# Reading a Helical Surface: An Antibody Fv on an ESAT-6-like Protein

Let's begin with an arginine. It sits on a helix of our target, the ESAT-6-like protein from Listeria, and it offers a positive charge in the middle of the surface our antibody covers. Proteins of this family are small and helical, and many are linked to type VII secretion. Here are the two partners, numbered sequentially along each chain.

Target sequence: MAGVVRLSPDELRSKSQTYDRSANEIDQILSTLTNLQNELHDIWEGQAMQQFEAQFGELKPKVQSFSDLLNQIGGQLRDVAQIVEETDQQIAGKMGFQ

Starting VH and VL: VH: DVQLVESGGGLVQPGGSRKLSCAASGFTFKIYDMHWVRQAPEKGLEWVAYISEDGTITYYADTVKGRFTISRDNPKNTLFLQMTSLRSEDTAMYYCARNEYTQNNYTFAMGVWGAGTTVTVSS VL: DIQLTQSPASLAVSLGQRVTISCRASESVSIGSKNYLQWYQQKPGQPPKLLIYAASNLESGVPARFSGSGSGTDFSLNIHPVEEDDIAMYFCQQGFSNPLTFGGGTKLEIK

Co-folded model of the target and the binder:
């Protein structure tokens, strides 16, 4: 377990933002692909297109869940940062540093 | 108290340059992404630029690409906007704004704003 | 670029009434349950103040008479009951994709 000196709440919060930025990038990719799917629907007909649409329909919620997970991880890292700060304050109070 | 204070505005001739500063206090500046937003007189809000907390990612509105550069000096808790090739349509109040990153807020909302600094581009 | 169209551009209401301000996006700013849409209040001579983030989440310190709803391309800000302190411009803003954009604004007055 890393010592208190090596765990910075500020760095943890900073690094957590990569997860939220990555989630947004995935959301934008999914929006682009959704728009393309609609475009293909307008110009492509038949059973092959229907199968392709069904596959995309199954893919889309999985990608959304992954993006949501990235946001959850970012939030969890921020929760850890808060716990570390609160613990450090409690230790300082116990030691009478006032 | 959390505070952002812009400075460096003023009167500038067309084609001129100006560097705006935004001094941050009351929070850990280096962990927050930041924005510049402007508002022409009696007009709406226009997003101008974004910079990530470590300065490695920047985005610009099309209206300012190639002319404006956002930067930051984290040791000095300061955000900058370098403006060049200024045009009359750049006349506005310029705000710096803090991007909000909370457990439930990751939608690029801007929760802390400065009072703004005015840039007037006029011959 | 995602354009945001607010309506109405201005309105005047009596104290205590309900106000609904609409924001329509040219493309979806939502993915699943995520809504990259914010509302701001701006009083004369002041910077904008965040009211609502992610379409429906009330920013800390904002009165409960403000609420937000919507998804996809259609969003609303609701104020009920309207109070004198609510005289301001209101802006929506999308955070989904660059460039970030604001709506044209809605001016609220009390008659």
């Amino acid at each position: 377990m890393a010592g208190v000196v090596r765990l910075s709440p500020d760095e943890l919060r900073s690094k957590s933002q990569t997860y939220d930025r990555s989630a947004n990038e995935i959301d934008q990719i999914l929006s682009t692909l959704t728009n393309l799917q609609n475009e293909l629907h307008d110009i492509w007909e038949g059973q092959a297109m229907q199968q392709f649409e069904a596959q995309f329909g199954e893919l889309k919620p999985k990608v959304q869940s992954f993006s949501d997970l990235l946001n959850q991880i970012g939030g969890q890292l921020r929760d850890v940062a808060q716990i570390v700060e609160e613990t450090d304050q409690q230790i300082a109070g116990k030691m009478g540093f006032q | 108290d959390v505070q952002l204070v812009e400075s460096g505005g003023g009167l500038v001739q067309p084609g001129g340059s100006r560097k705006l500063s935004c001094a941050a206090s009351g929070f850990t500046f280096k962990i927050y992404d930041m924005h510049w937003v402007r508002q022409a007189p009696e007009k709406g809000l226009e997003w101008v630029a974004y910079i990530s907390e470590d300065g490695t990612i920047t985005y610009y509105a099309d209206t300012v690409k190639g002319r404006f550069t956002i930067s930051r000096d984290n040791p000095k808790n300061t955000l900058f906007l370098q403006m060049t090739s200024l045009r009359s349509e750049d006349t506005a109040m310029y705000y710096c704004a803090r991007n909000e990153y909370t457990q439930n807020n990751y939608t690029f909302a801007m929760g802390v704003w400065g009072a703004g600094t005015t840039v007037t581009v006029s011959s | 670029d995602i354009q945001l169209t607010q309506s109405p551009a201005s309105l005047a209401v009596s104290l205590g009434q309900r106000v609904t301000i609409s924001c329509r996006a040219s493309e979806s700013v939502s993915i699943g349950s995520k809504n990259y849409l914010q509302w701001y209040q701006q009083k004369p001579g002041q910077p904008p103040k965040l009211l609502i983030y992610a379409a429906s989440n009330l920013e800390s310190g904002v009165p409960a008479r403000f609420s937000g709803s919507g998804s996809g391309t259609d969003f609303s800000l609701n104020i009920h009951p309207v109070e004198e302190d609510d005289i301001a411009m209101y802006f929506c803003q999308q955070g989904f994709s660059n460039p970030l954009t604001f709506g044209g604004g809605t001016k609220l007055e009390i008659k």

That arginine is target Arg21. In the starting design, two acids from the heavy chain, VH Asp33 and VH Glu53, form salt bridges with it. On the light-chain side the charges are reversed: VL Lys34 pairs with target Asp27 and Asp68. Between and around these pairs, aromatic and aliphatic side chains rest on the helices.

A word of caution: every structure and every verdict here comes from computation, and nothing has been tested at the bench.

Each variant is compared with the best design so far, and its swaps are kept only if it takes that title.

## VL Ile31Val

Our first swap trims one carbon from a side chain in CDR-L1. The variant comes out ahead in the prediction, so Val31 is carried forward.

VL Ile31 packs against target Asp27, Leu30, Ser31 and Gln64. Val31 keeps only the Asp27 contact. Meanwhile the backbone of VH Thr102, in CDR-H3, gains a hydrogen bond to target Arg78. That new bond may help offset the lost packing, but the contacts don't fully explain the gain.

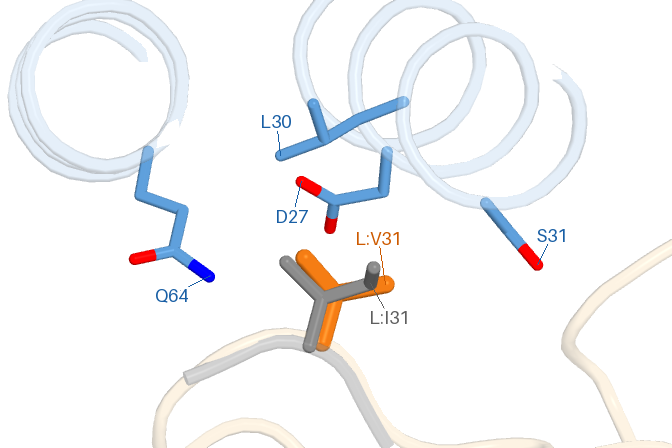
VL Ile31Val, with the old side chain in gray, the new one in orange, and target Asp27, Leu30, Ser31 and Gln64 in blue. Each close-up shows one of several predicted models, with close polar atoms joined by dashes; the discussion ignores those that don't recur across predictions.

## VH Ser52Thr, Asn105Tyr and Tyr106Ile

Now three heavy-chain swaps at once, one in CDR-H2 and two neighbors in CDR-H3. Together they are predicted to be beneficial, and all three are carried forward.

VH Ser52 makes only slight contact with target Arg21, whereas Thr52 packs against it. VH Asn105 has no steady partner, whereas Tyr105 reaches target Asn71. VH Tyr106 sits on target Asp20 and Arg21; Ile106 keeps Asp20 and trades Arg21 for Gln17. VH Ile57 loses its packing on Arg21. The added contact at 52 and 105 plausibly helps, though we can't divide the credit.

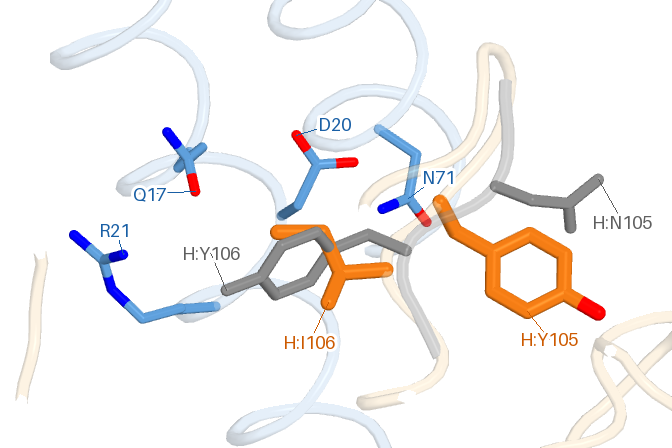
VH Tyr106Ile and Asn105Tyr, shown with target Gln17, Asp20, Arg21 and Asn71.

## VH Ile31Tyr, VH Tyr101His and VL Phe96Thr

This variant touches CDR-H1, CDR-H3 and CDR-L3. It falls far behind in the prediction, and the best design so far stands.

VL Phe96 packs on target Asp27, Gln28 and Ser31, while its backbone hydrogen-bonds to Asn24 and Gln28. Thr96 is left with only faint contacts. VH Tyr31 gives up Ile31's packing on target Arg13 and its backbone bond to Gln17, picking up Glu11 instead. VH His101 keeps Gln17 but loses Arg78. Elsewhere, VH Glu53 drops its salt bridge with Arg21. The small, polar threonine probably can't replace phenylalanine's broad surface, but three swaps share this loss.

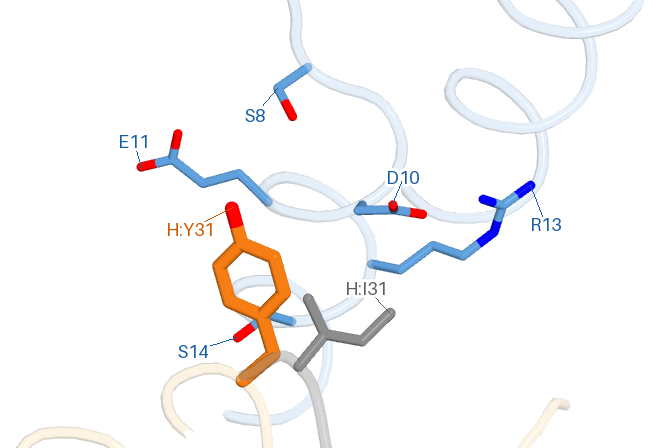
VH Ile31Tyr, shown with target Ser8, Asp10, Glu11, Arg13 and Ser14.

## VH Asp33Tyr, VH Thr52Trp and VL Lys34Tyr

Here two charged residues become tyrosine, and a threonine becomes tryptophan. The variant is predicted to bind much more weakly, and none of its swaps is kept.

Before the change, VH Asp33 forms a salt bridge with target Arg21, and VH Thr52 packs beside it. VL Lys34 bridges target Asp27 and Asp68, with hydrogen bonds to Ser67 and Asn71. Afterward the model can't place the antibody with any certainty, so there are no new contacts to trust. Tyrosine carries no charge to replace either salt-bridge partner, which is a likely part of the trouble.

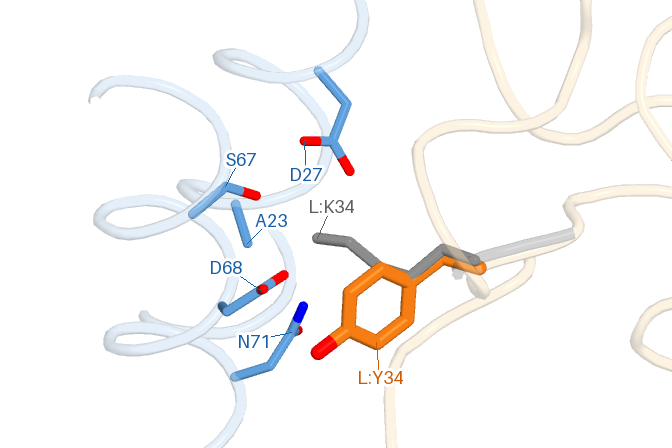
VL Lys34Tyr, shown with target Ala23, Asp27, Ser67, Asp68 and Asn71.

## VH Asp33Glu

What if the charge at VH 33 stays and only the side chain grows longer? On its own, this swap is predicted to be deleterious, by a plain margin rather than a drastic one. Asp33 remains in the best design so far.

The surprise is that Glu33 still forms the salt bridge with target Arg21. The one listed loss is nearby, where VH Ile31 no longer packs on target Ser14. That is thin evidence, and the contacts don't really account for the result.

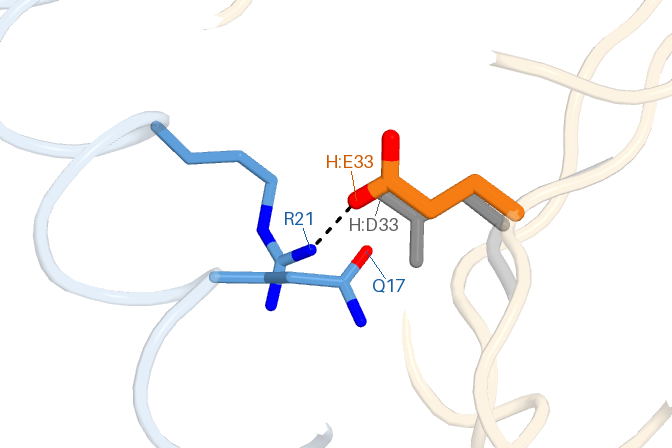
VH Asp33Glu, shown with target Gln17 and Arg21.

## VL Tyr36Leu

This is another single swap, so whatever happens belongs to it. The variant comes out far behind in the prediction, and Tyr36 stays.

VL Tyr36, in CDR-L1, packs on target Asn24 and hydrogen-bonds to Asp27. Leu36 only grazes Asn24. Across the interface, VH Tyr101 gains a hydrogen bond to target Gln17 but leaves Arg78, while VH Ile31 loses Arg13 and VH Tyr105 loses Asn71. The simplest inference is that leucine, with no polar group on its side chain, can't replace the bond to Asp27.

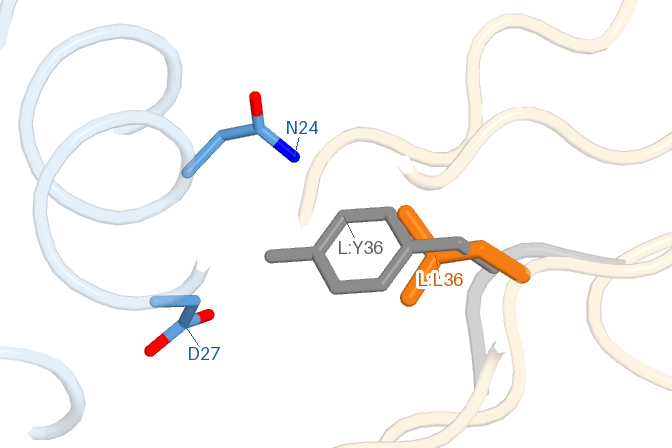
VL Tyr36Leu, shown with target Asn24 and Asp27.

## VH Tyr105Leu

Back to CDR-H3, and to a tyrosine that arrived earlier in a group of three. Changing it to leucine is predicted to be deleterious, so Tyr105 remains.

Tyr105 packs on target Asn71; Leu105 has no steady target contact. Yet there are gains around it: VH Tyr101 packs on Arg13, VH Gln103 hydrogen-bonds to Asp79, and VH Phe108 packs on Arg21. With contacts moving both ways, the tally doesn't settle why the variant slips.

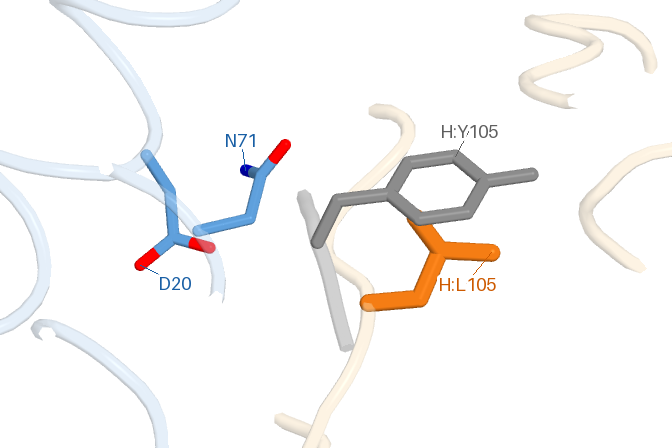
VH Tyr105Leu, shown with target Asp20 and Asn71.

## VH Thr28Lys, VH Phe108His and VL Gly32Leu

This variant adds a charge in CDR-H1, replaces an aromatic ring in CDR-H3, and adds bulk in CDR-L1. It is predicted to bind far more weakly, and the best design so far is unchanged.

Two swaps do make new contacts. VH Lys28 forms salt bridges with target Asp10 and Glu85, though it also sits near the like charge of Arg13. VL Leu32 packs on Gln64. But VH His108 nearly loses Phe108's contact with Asn24, the backbone of VL Phe96 loses its bond to Asn24, and VL Ser97 leaves Gln28. New salt bridges evidently don't guarantee a better prediction, though we can't say which swap does the damage.

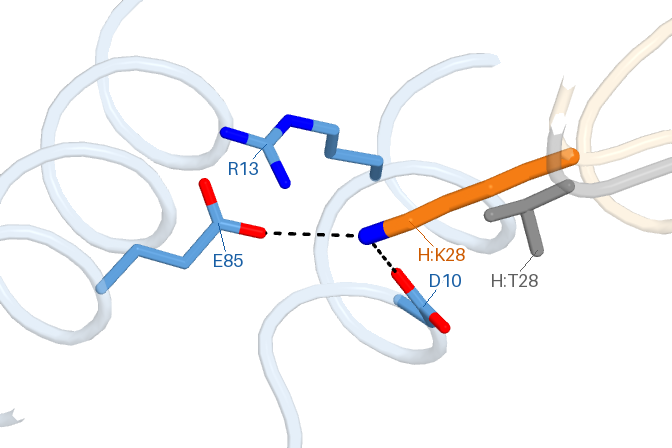
VH Thr28Lys, shown with target Asp10, Arg13 and Glu85.

## VH Asp33Gly, VH Tyr59Leu and VL Phe96Leu

Next we remove an acid, a tyrosine and a phenylalanine. The combination is strongly deleterious in the prediction, and all three original residues stay.

VH Gly33 has no side chain with which to hold target Arg21, so that salt bridge is gone. VH Tyr59 was only brushing Glu25, and Leu59 does no better. VL Leu96 keeps its packing on Asp27 and Gln28, but loses Ser31 and the backbone bond to Asn24. The missing negative charge at VH 33 is a reasonable suspect, but not an isolated one.

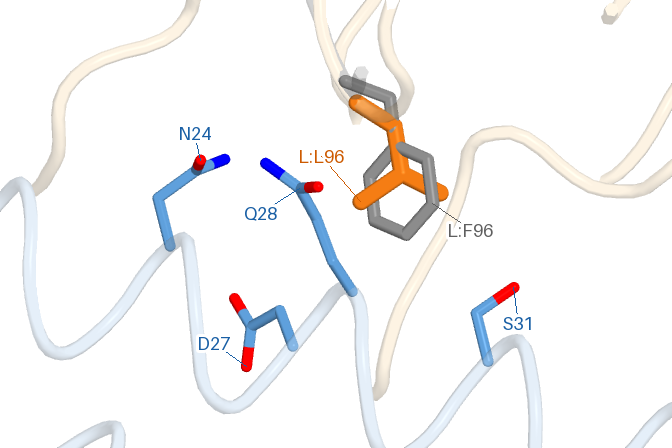
VL Phe96Leu, shown with target Asn24, Asp27, Gln28 and Ser31.

## VH Glu53Lys, VL Gly32Thr and VL Tyr36Val

Now we reverse a charge in CDR-H2 and make two changes in CDR-L1. This variant lands far behind in the prediction, and nothing is carried forward.

VH Glu53 packs on target Ser14 and forms a salt bridge with Arg21. VL Tyr36 contributes its familiar Asn24 packing and Asp27 hydrogen bond, while VL Gly32 makes little contact with Gln64. The new complex has no reliable predicted arrangement. Lysine at VH 53 would bring a positive charge toward a positive arginine, so repulsion may contribute.

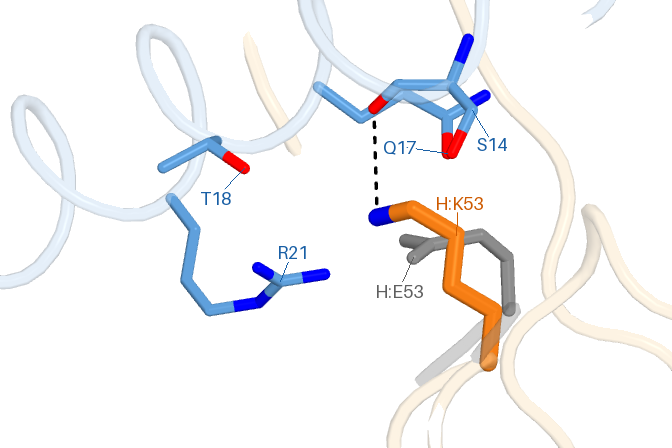
VH Glu53Lys, shown with target Ser14, Gln17, Thr18 and Arg21.

## VH Asp33Glu, Glu100Lys and Gln103Asp

We have met Asp33Glu before, alone. Here it comes with two CDR-H3 swaps, and the trio is predicted to bind more tightly than the best design so far. All three are carried forward.

Glu33 again keeps the salt bridge with target Arg21. Neither Lys100 nor Asp103 gains a firm contact of its own. The visible gains belong to their neighbors: the side chain of VH Tyr101 hydrogen-bonds to the backbone of Arg13 and packs there, and VH Thr102 hydrogen-bonds to Gln17. In exchange, VH Ile31 loses Ser14 and its backbone bond to Gln17, and VH Tyr105 loses its packing on Asn71. The new CDR-H3 bonds may explain the gain, but Lys100 and Asp103 can't be credited separately.

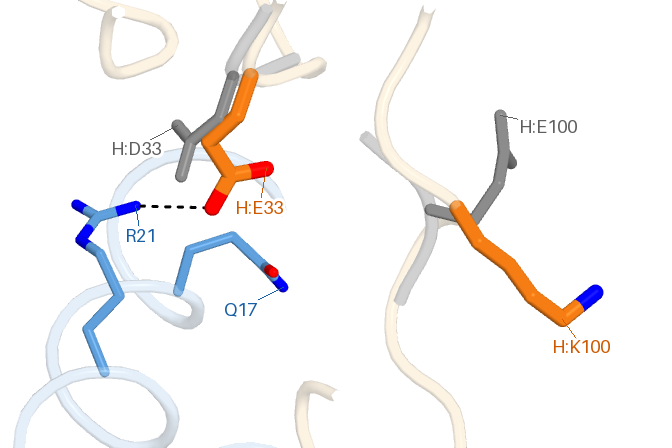
VH Asp33Glu and Glu100Lys, shown with target Gln17 and Arg21.

## VH Asp103Tyr, VL Tyr36Leu and VL Phe96Ser

This variant changes the new Asp103 and two light-chain aromatics. It is predicted to be strongly deleterious, and the best design so far keeps all three residues.

VH Asp103 had only a faint contact with target Arg78. The light chain had more to lose: Tyr36's contacts with Asn24 and Asp27, and Phe96's packing and backbone bonds. The prediction settles on no trustworthy pose. Losing two aromatic surfaces together is a plausible cause, and leucine at VL 36 already did badly alone.

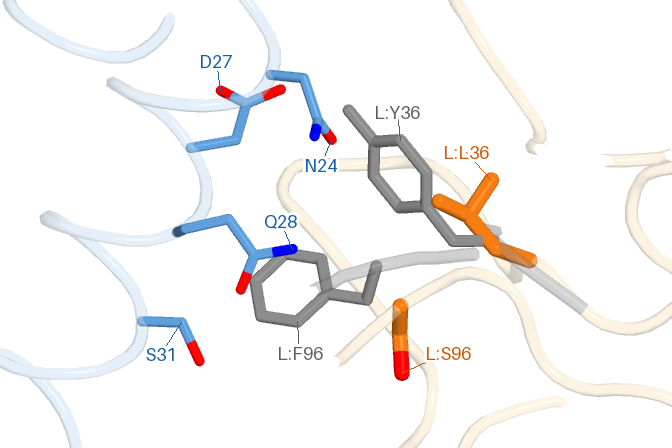
VL Phe96Ser and Tyr36Leu, shown with target Asn24, Asp27, Gln28 and Ser31.

## VH Ile31Asn, Asn104Leu and Phe108Leu

Three heavy-chain swaps now exchange polar and greasy character. The variant falls far behind in the prediction, and none is kept.

VH Ile31 packs on target Asp10 and Arg13; Asn31 makes only weak contact with Asp10 and Ser14. VH Leu108 loses Phe108's hold on Asn24, and Leu104 offers little at Asn71. Nearby, VH Lys30 leaves Asp10, VH Glu53 leaves Ser14, and VH Tyr101 loses its bond to the Arg13 backbone. Reduced nonpolar contact at 31 and 108 may matter, but the swaps remain entangled.

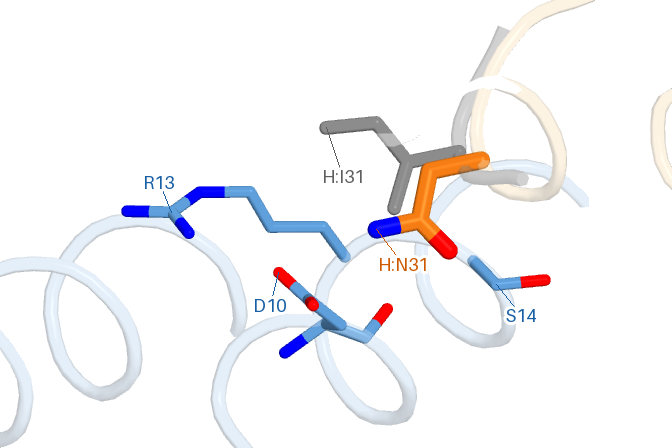
VH Ile31Asn, shown with target Asp10, Arg13 and Ser14.

## VH Tyr105Asn

This single swap restores the starting residue at VH 105, within a now different design. It comes out behind in the prediction, so Tyr105 stays.

Tyr105 itself has only slight contact with target Asp20 and Asn71, and Asn105 retains just a touch of Asp20. The larger changes are next door: VH Tyr101 loses its bond to the Arg13 backbone, and VH Thr102 loses Gln17 and Asp20. Tyrosine may help support this loop indirectly.

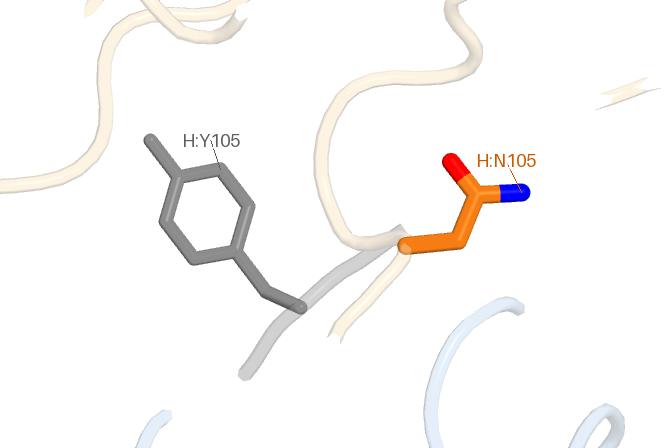
VH Tyr105Asn, with the old binder laid onto the new pose and no target residue close enough to be drawn.

## VH Tyr105Trp

Would a larger aromatic do better? This variant, too, is predicted to bind more weakly, and Tyr105 is retained.

Trp105 does pack on target Asn71, and VH Ile31 regains its backbone bond to Gln17. But VH Thr102 loses its hydrogen bond to Gln17 and its packing on Asp20 and Arg78. Extra bulk at 105 may disturb its neighbor, so more contact at one position need not mean a better predicted interface.

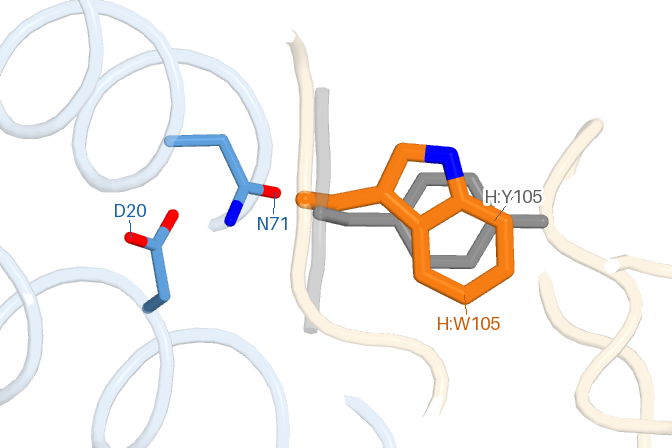
VH Tyr105Trp, shown with target Asp20 and Asn71.

## The overall best design

The overall best is the variant that brought in VH Glu33, Lys100 and Asp103, on top of VH Thr52, Tyr105 and Ile106 and VL Val31. It is predicted to bind far more tightly than the starting design, and its modelled interface is confident.

Final VH and VL: VH: DVQLVESGGGLVQPGGSRKLSCAASGFTFKIYEMHWVRQAPEKGLEWVAYITEDGTITYYADTVKGRFTISRDNPKNTLFLQMTSLRSEDTAMYYCARNKYTDNYITFAMGVWGAGTTVTVSS VL: DIQLTQSPASLAVSLGQRVTISCRASESVSVGSKNYLQWYQQKPGQPPKLLIYAASNLESGVPARFSGSGSGTDFSLNIHPVEEDDIAMYFCQQGFSNPLTFGGGTKLEIK

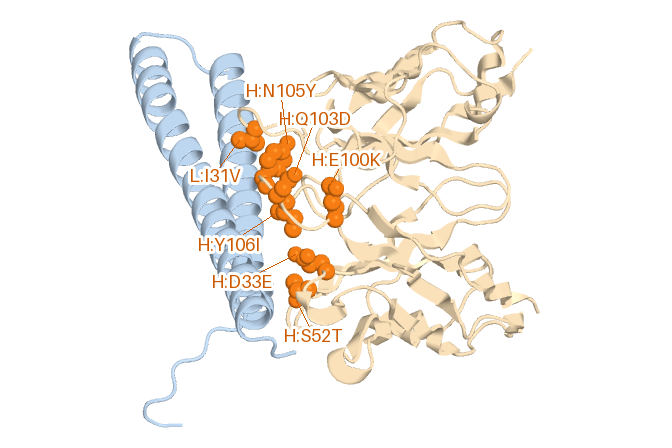
The whole final complex, with the target in pale blue, the binder in pale orange, and the side chains that differ from the start as orange spheres.

## What this target wants from a binder

The predictions favor matching the target's charges. Around target Arg21, they favor acids at VH 33 and 53. Aspartate or glutamate can serve at 33, depending on the surrounding loop, while variants that lose either acid fare badly, always alongside other swaps. Facing target Asp27 and Asp68, a positive lysine at VL 34 looks valuable, though its replacement was also tested only in company.

The clearest light-chain lesson is VL Tyr36: leucine alone causes a large predicted loss. Keep a side chain there that can both pack on Asn24 and hydrogen-bond to Asp27. Phenylalanine is favored at VL 96, where threonine, leucine and serine all appear in failing combinations. At VL 31, the slimmer valine is preferred to isoleucine.

On the heavy chain, isoleucine at 31 and phenylalanine at 108 look worth keeping, with the same doubt about grouped swaps. At 105, tyrosine is predicted to beat leucine, asparagine and tryptophan, even though its direct contact is slight in the final design. Threonine at 52 and isoleucine at 106 belong to a successful group, as do Lys100 and Asp103, so their individual worth is unresolved.

What should you avoid? Removing or reversing the charges that face Arg21, swapping VL Tyr36 for a plain aliphatic, and assuming that every added contact helps. Here, the predictions favor a CDR-H3 that lets Tyr101 and Thr102 keep their bonds to the target.